The target is a YdhG-like domain-containing protein from Dactylosporangium, possibly just one domain of the full protein.

Target sequence: MTGDGEPSGFEELLAEHCASIGALTRHLREVILAARPDLTERVYRGWPGLGFHHPSRGCIAAVYPARDHVSVGFEHGADLPDPHGLLEGTGRRLRYLRFKPDDSAPTHEHLIEYLALATA

The starting design is a 71-residue minibinder: RSELERALDRAETAEEMVRIALAYLGVNPSIDPGELDDDQVDMAVFIAEQRGDEEAAEALNEAYDRKFRNQ

Predicted complex (target, then binder):
């Protein structure tokens, strides 16, 4: 069941951030849940963020609010196609989309596309 | 050479490298001891990047590449 409320710890996660980052984080969460209602949410305490987990594939994506942006990370993002050149990251496998409140890209349609690539 | 770079040079395992990075970043994830591995080095690089600490991200990546890549 999705959409009945926010996961435990989510409000505390957002309390660390300004209103615009909190609003963006909630928006990206809703986009992910609408696109993939089958995923379950976990609030991460150590790496502050909100993970979206598949029962057999593990973490598909995670939303990480930062001071002036929100990142959506893909643990195996280096293996994903990057059709729009929007994936960032310099580590071995983790890649992410970086969202700012006023930026024109990435869009929520981009997020949906990369989510589909991550689950293909 | 930064203090971080010197500490990373002493690490003999990915687990030690992650512990050094976590201490530098001030992050205490809820991760069992012994579960710190190559994926957690990736996470440490990510956190450094989110904080705009590109020198730390580069130091972690370079240290990992020197010690563990192409085994």
């Amino acid at each position: 069941m999705t959409g009945d409320g926010e996961p435990s710890g989510f409000e505390e996660l957002l309390a660390e951030h300004c209103a615009s980052i909190g609003a963006l984080t909630r928006h990206l969460r809703e986009v992910i849940l609408a696109a993939r209602p089958d995923l379950t949410e976990r609030v991460y305490r150590g790496w502050p963020g909100l993970g979206f987990h598949h029962p057999s594939r593990g973490c598909i994506a995670a939303v990480y609010p930062a001071r002036d942006h929100v990142s959506v990370g893909f643990e195996h993002g280096a293996d994903l196609p990057d059709p729009h050149g929007l994936l960032e990251g310099t580590g071995r496998r983790l890649r992410y989309l970086r969202f700012k409140p006023d930026d024109s890209a990435p869009t929520h349609e981009h997020l949906i596309e990369y989510l589909a690539l991550a689950t293909a | 050479r930064s203090e971080l770079e010197r500490a990373l040079d002493r690490a003999e395992t990915a687990e030690e490298m992650v512990r050094i990075a976590l201490a530098y970043l001030g992050v205490n994830p809820s991760i069992d001891p012994g579960e710190l591995d190559d994926d957690q080095v990736d996470m440490a690089v990510f956190i450094a990047e989110q904080r705009g600490d590109e020198e730390a991200a580069e130091a972690l990546n370079e240290a990992y590449d020197r010690k563990f890549r192409n085994q």

The site on the target combines strand residues, including Tyr64, Ser71, Leu94's neighbor Tyr96 and Arg98, with loops carrying Trp47, His69 and the stretch from Gly89 to Leu94. The binder meets it mainly through helix 3. All structures are computed, and so is every verdict on whether a mutation helps, harms or preserves binding; nothing is measured. Each trial is compared with the baseline, the best design so far.

## Trial 1: Asn28→Leu and Glu49→Val

These binder mutations are predicted to destabilize the complex severely, and no reliable pose emerges. Loop residue Asn28 has no lasting target contact, but Glu49, in helix 3, hydrogen-bonds to target Tyr96 and to both the backbone and side chain of Thr90. Valine cannot make those bonds, which makes it the likelier culprit.

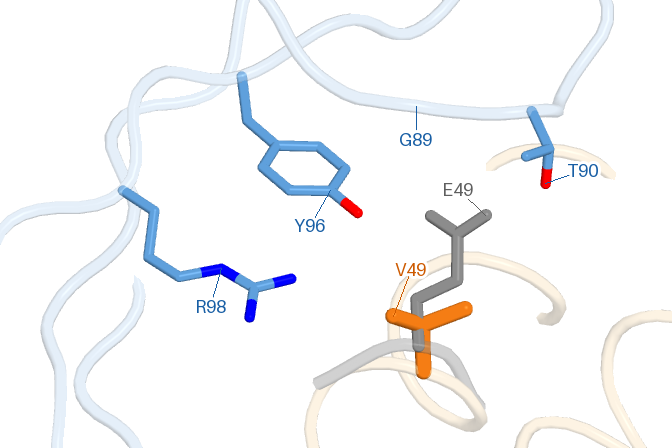
Glu49→Val near target Gly89, Thr90, Tyr96 and Arg98, with the old side chain gray, the new one orange and target residues blue. Here and below, any dashes link polar atoms that lie close in one sampled model; the discussion ignores those that don't recur across predictions.

## Trial 2: Met43→Phe and Glu49→Tyr

The pair is far inferior by the score, again without a trustworthy pose. In the baseline, Met43 of helix 3 lies against target Trp47 and Tyr64. A rigid ring may fit there poorly, and tyrosine at 49 is probably too bulky to reproduce the carboxylate's bonds.

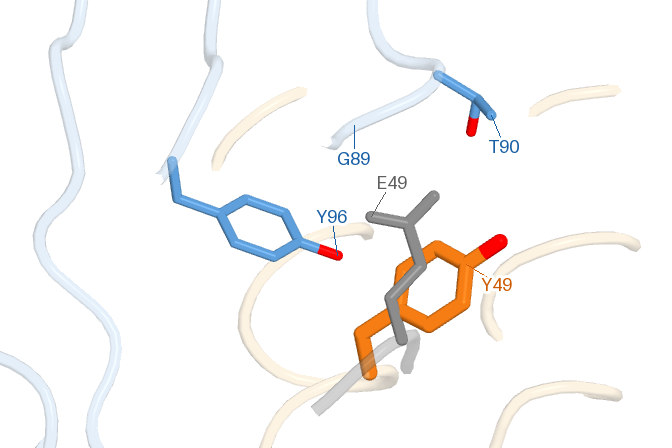
Glu49→Tyr with target Gly89, Thr90 and Tyr96.

## Trial 3: Leu22→Trp and Glu49→Ile

Affinity is expected to fall sharply, and the binder cannot be placed with confidence. Leu22, in helix 2, rests on target Trp47, where a second tryptophan could cause crowding. Still, the common thread so far is the loss of Glu49's hydrogen bonds.

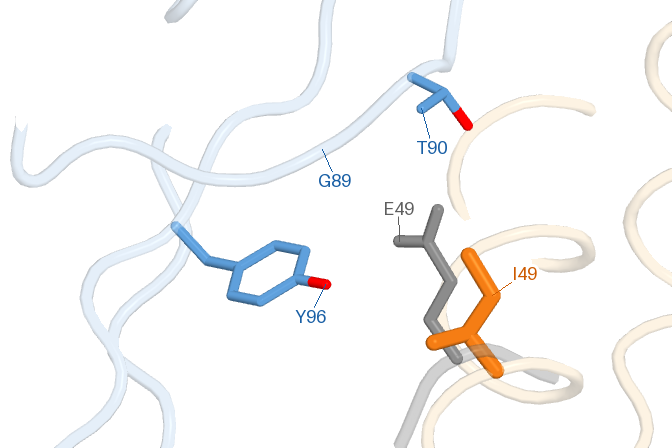
Glu49→Ile with target Gly89, Thr90 and Tyr96.

## Trial 4: Asp42→Ala and Phe46→Asn

This combination is computed to be highly unfavorable and yields no dependable pose. Both residues sit in helix 3. Asp42 hydrogen-bonds to the backbone of target Arg92, Arg93 and Leu94, while Phe46 covers target Tyr64, Ser71, Leu94 and Tyr96. Alanine gives up the polar grip and asparagine much of the hydrophobic surface, so either could be responsible.

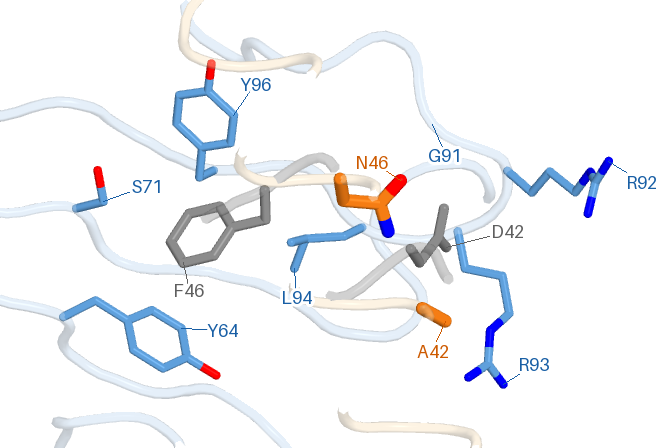
Phe46→Asn and Asp42→Ala with target Tyr64, Ser71, Gly91, Arg92, Arg93, Leu94 and Tyr96.

## Trial 5: Ile47→Leu and Gln50→Thr

The result is about level by the score, so the baseline stays. In helix 3, Leu47 leans on target Trp47 as isoleucine does. The shorter Thr50 trades glutamine's hydrogen bonds to target His69 and Ser71 for simple contact with His69, and binder Pro29 leaves target Gly46. Those bonds appear dispensable in this setting.

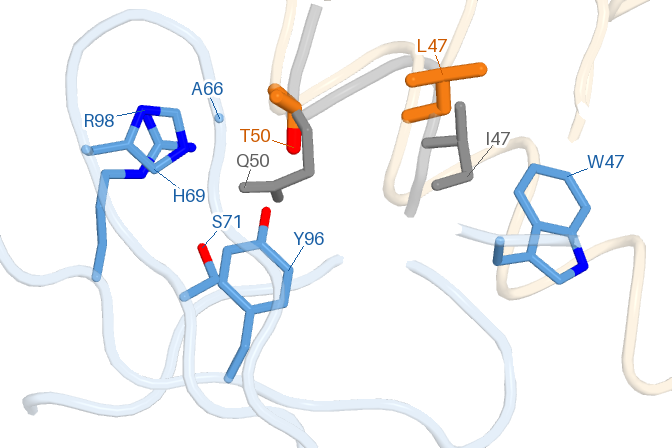
Gln50→Thr and Ile47→Leu with target Trp47, Ala66, His69, Ser71, Tyr96 and Arg98.

## Trial 6: Met43→Arg and Phe46→Val

Together these are predicted to destabilize the complex. Arg43 keeps target Trp47 and gains a salt bridge to Glu75, but loses target Tyr64. Val46 reaches Leu94 and Tyr96 but no longer Tyr64 or Ser71. Binder Gln50 also shifts from target His69 toward Ala66 and the Tyr64 backbone. The salt bridge seemingly cannot repay the thinner hydrophobic packing.

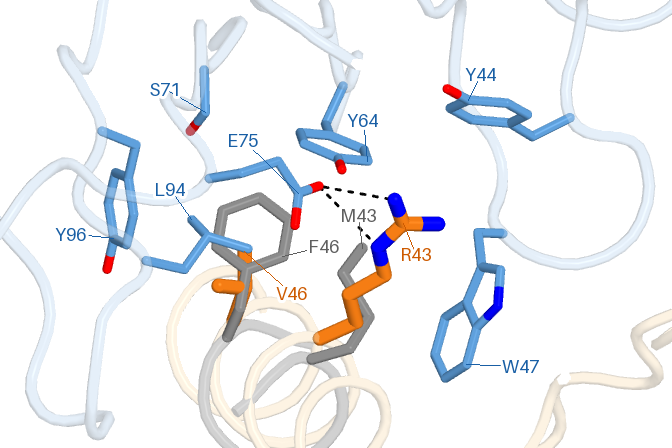
Phe46→Val and Met43→Arg with target Tyr44, Trp47, Tyr64, Ser71, Glu75, Leu94 and Tyr96.

## Trial 7: Gln50→Glu and Glu58→Arg

These mutations are expected to enhance affinity, and both enter the baseline. Glu50 preserves the hydrogen bonds to target His69 and Ser71, packs against His69 and adds a salt bridge to Arg98. Position 58, in helix 4, has no persistent target contact before or after. The salt bridge is a plausible explanation, although an indirect effect of Arg58 cannot be excluded.

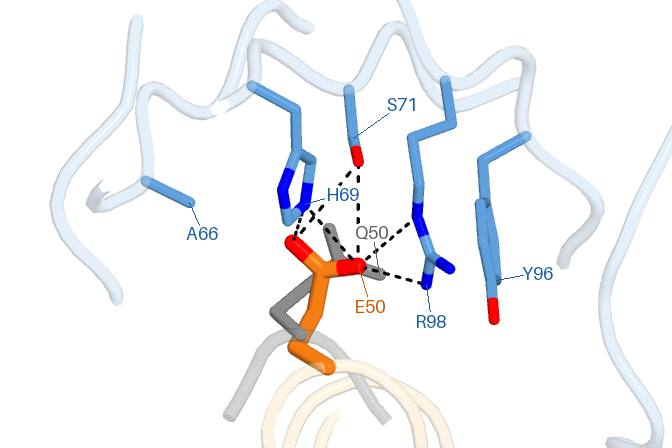
Gln50→Glu with target Ala66, His69, Ser71, Tyr96 and Arg98.

## Trial 8: Leu22→Ala and Glu50→Gln

The pair is superior by the score and becomes the baseline, with Arg58 retained. Gln50 keeps its bonds to target His69 and Ser71 but drops the Arg98 salt bridge, so that bridge is not essential. Ala22 no longer reaches target Trp47. Meanwhile a binder loop engages: Ile31 contacts target Arg45, and Asp32 meets Tyr44 and hydrogen-bonds to the Arg45 backbone. Perhaps the smaller residue at 22 lets this loop settle closer.

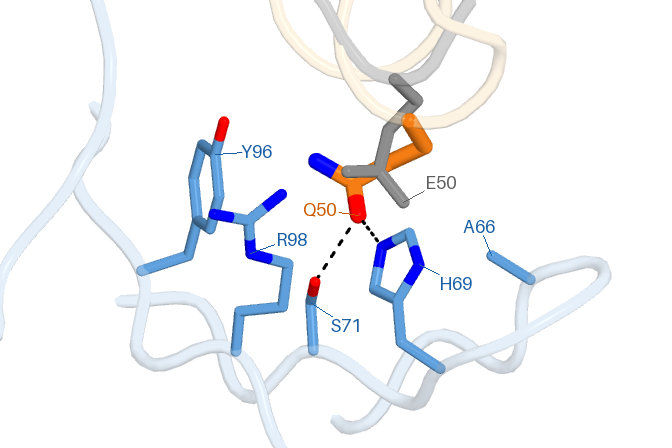
Glu50→Gln with target Ala66, His69, Ser71, Tyr96 and Arg98.

## Trial 9: Pro29→Ile and Arg69→Gln

Here the outcome is computed to be unfavorable. Ile29 sits on target Trp47 as proline now does, and Gln69, in helix 4, removes a positive charge close to target Arg92. However, the newly gained contacts of binder Ile31 and Asp32 disappear. Proline's rigidity may help hold that loop in place.

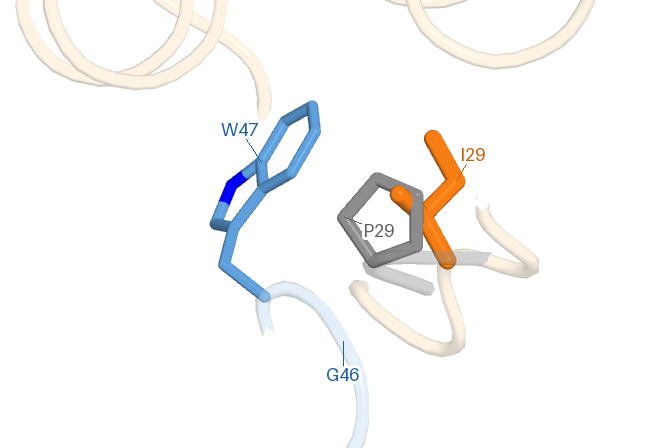
Pro29→Ile with target Gly46 and Trp47.

## Trial 10: Asp32→Asn and Asp65→Arg

Reduced affinity is expected from this pair. Asp32 lies against target Tyr44 and Arg45 and bonds to the backbone of Arg45 and Gly46, whereas Asn32 holds no stable contact. Arg65, in helix 4, goes from no regular contact to grazing target Thr90. Since asparagine matches aspartate in size, the carboxylate itself may matter.

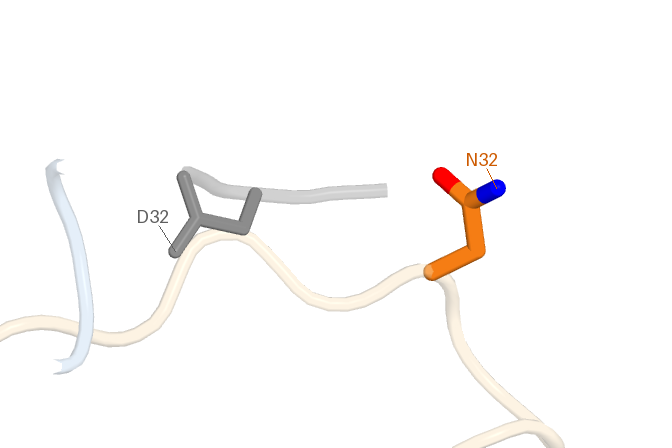
Asp32→Asn, with the old binder overlaid on the new pose and no target residue near enough to draw.

## Trial 11: Glu49→Lys and Arg69→Gly

The prediction is a strongly destabilized complex. Lys49 only brushes target Thr90 and Tyr96, and binder Gln50 loses its bonds to His69 and Ser71. Gly69 removes the like-charge pairing with target Arg92, though glycine can also weaken a helix. Lysine cannot accept hydrogen bonds as glutamate does, consistent with the earlier losses at 49.

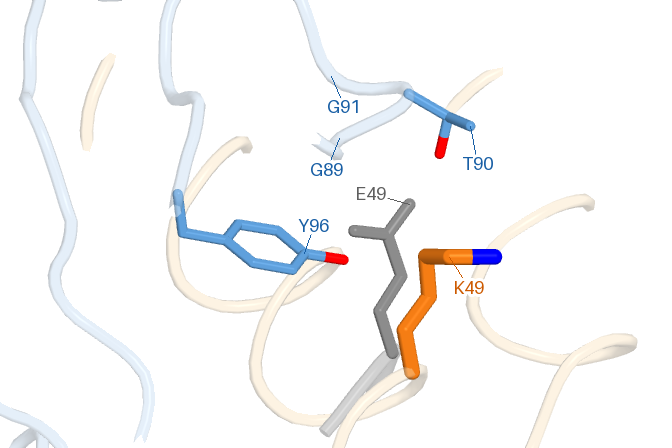
Glu49→Lys with target Gly89, Thr90, Gly91 and Tyr96.

## Trial 12: Asp32→Trp and Gln40→Val

This variant is inferior by the score. Trp32 merely skims target Gly46, and Val40, in helix 3, gives up glutamine's hydrogen bond and packing with target Trp47. Binder Arg51 picks up Trp47, but Pro29 and Met43 lose it, and Met43 also leaves target Tyr64. This whole side of the interface seems to loosen.

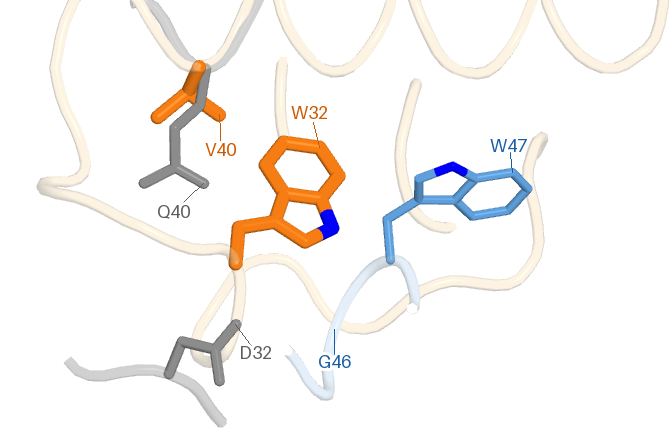
Asp32→Trp and Gln40→Val near target Gly46 and Trp47, with the old binder overlaid on the new pose.

## Trial 13: Asp32→Glu and Tyr64→Phe

The two mutations are computed to be unfavorable. Binder Phe64, in helix 4, still rests on target Arg92, but Glu32 keeps none of aspartate's steady contacts. Packing is also lost between binder Ile31 and target Arg45, and from Gln40 and Ala44 to target Trp47. Charge alone appears insufficient at 32; length probably matters too.

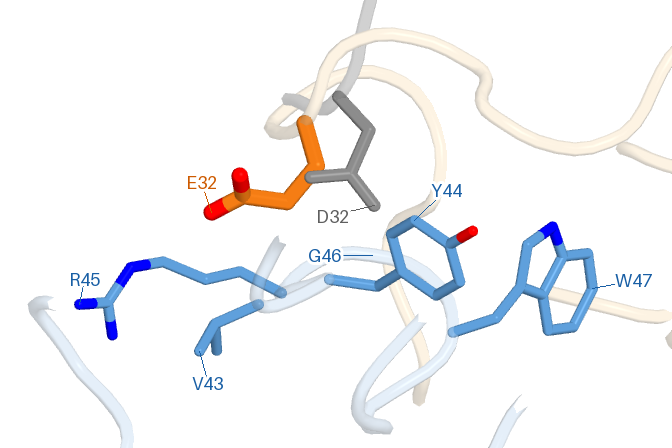
Asp32→Glu with target Val43, Tyr44, Arg45, Gly46 and Trp47.

## Trial 14: Gln40→Trp and Phe46→Met

These substitutions are expected to reduce affinity. Trp40 loses the hydrogen bond to target Trp47 and hardly meets its ring. Met46 retains target Tyr64, Leu94 and Tyr96 but not Ser71, and binder Ile31 and Asp32 lose contacts with Tyr44 and Arg45. Excess bulk at 40 or the missing ring at 46 could be the cause.

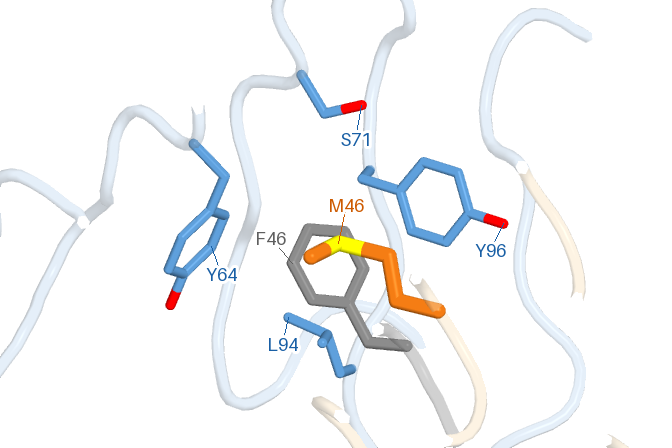
Phe46→Met with target Tyr64, Ser71, Leu94 and Tyr96.

## Trial 15: Gln40→His and Ile47→Gln

This pair is predicted to stabilize the complex and is carried into the baseline. His40 both hydrogen-bonds to and packs against target Trp47, as glutamine does, and Gln47 takes over isoleucine's contact with the same ring. The contacts are essentially unchanged, so they neither explain the gain nor show which mutation provides it.

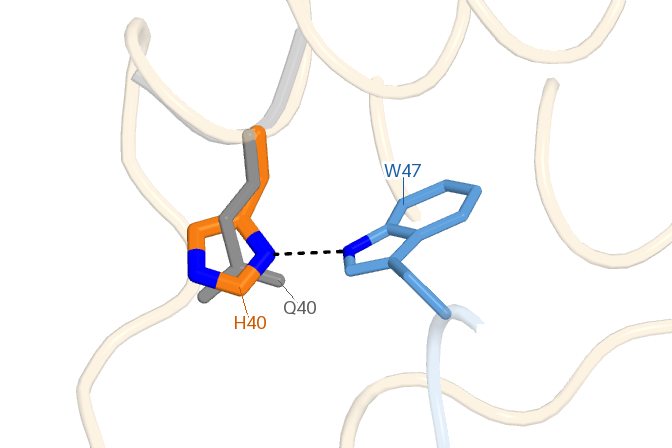
Gln40→His with target Trp47.

## Trial 16: Val27→Ile and Asp32→Glu

By the score, the result is inferior. Loop residue Ile27 stays on target Trp47, and binder Val18 joins it. But Glu32 again fails to hold target Tyr44, Arg45 and Gly46, and His40 loses its bond to Trp47. The repeat with a different partner mutation strengthens the case for aspartate.

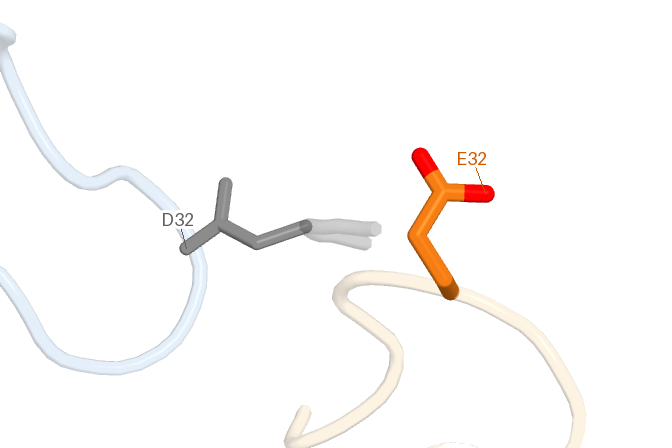
Asp32→Glu, with the old binder overlaid on the new pose and no target residue within drawing range.

## What the target wants

The best design comes from trial 15. It carries Leu22→Ala, Gln40→His, Ile47→Gln and Glu58→Arg, is far superior to the start by the score, and has a confidently predicted interface.

Final sequence: RSELERALDRAETAEEMVRIAAAYLGVNPSIDPGELDDDHVDMAVFQAEQRGDEEAARALNEAYDRKFRNQ

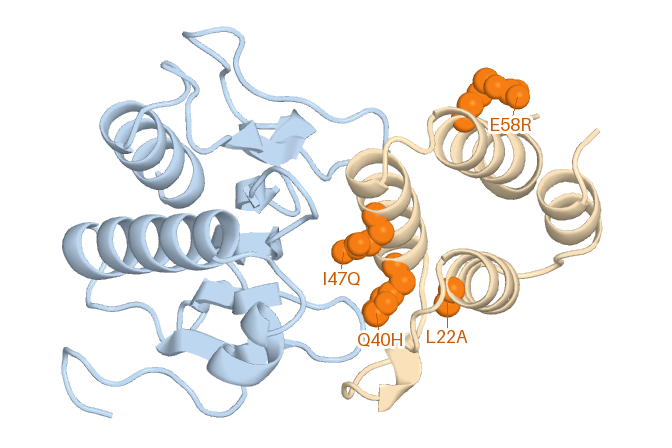
The final complex, with the target pale blue, the binder pale orange and side chains that differ from the start as orange spheres.

Because mutations come in pairs, individual preferences are inferences. The predictions favor binder carboxylates that hydrogen-bond to target loops: Glu49 at Thr90 and nearby Tyr96, Asp42 at the Arg92–Leu94 backbone, and Asp32 at the Arg45–Gly46 backbone. Between them, they favor hydrophobic Met43 and aromatic Phe46 over target Tyr64 and Leu94. Target Trp47 is best surrounded by binder Val27, Pro29, Met43, Ala44 and Gln47, with a hydrogen-bonding residue such as histidine at 40 and room left by alanine at 22. Binder position 50 is more forgiving, accepting glutamine, glutamate or threonine. Asp39's salt bridge to target Arg93 and Asn61's bonds to target Thr90 are present in both the starting and final designs but go untested.

The predictions argue most strongly against hydrophobic or positive residues at binder position 49, and against replacing Asp42 and Phe46 together. They also disfavor even close substitutes for Asp32, valine or tryptophan at 40, smaller or non-aromatic residues at 46, and changes that pull the Ile31–Asp32 loop off the target.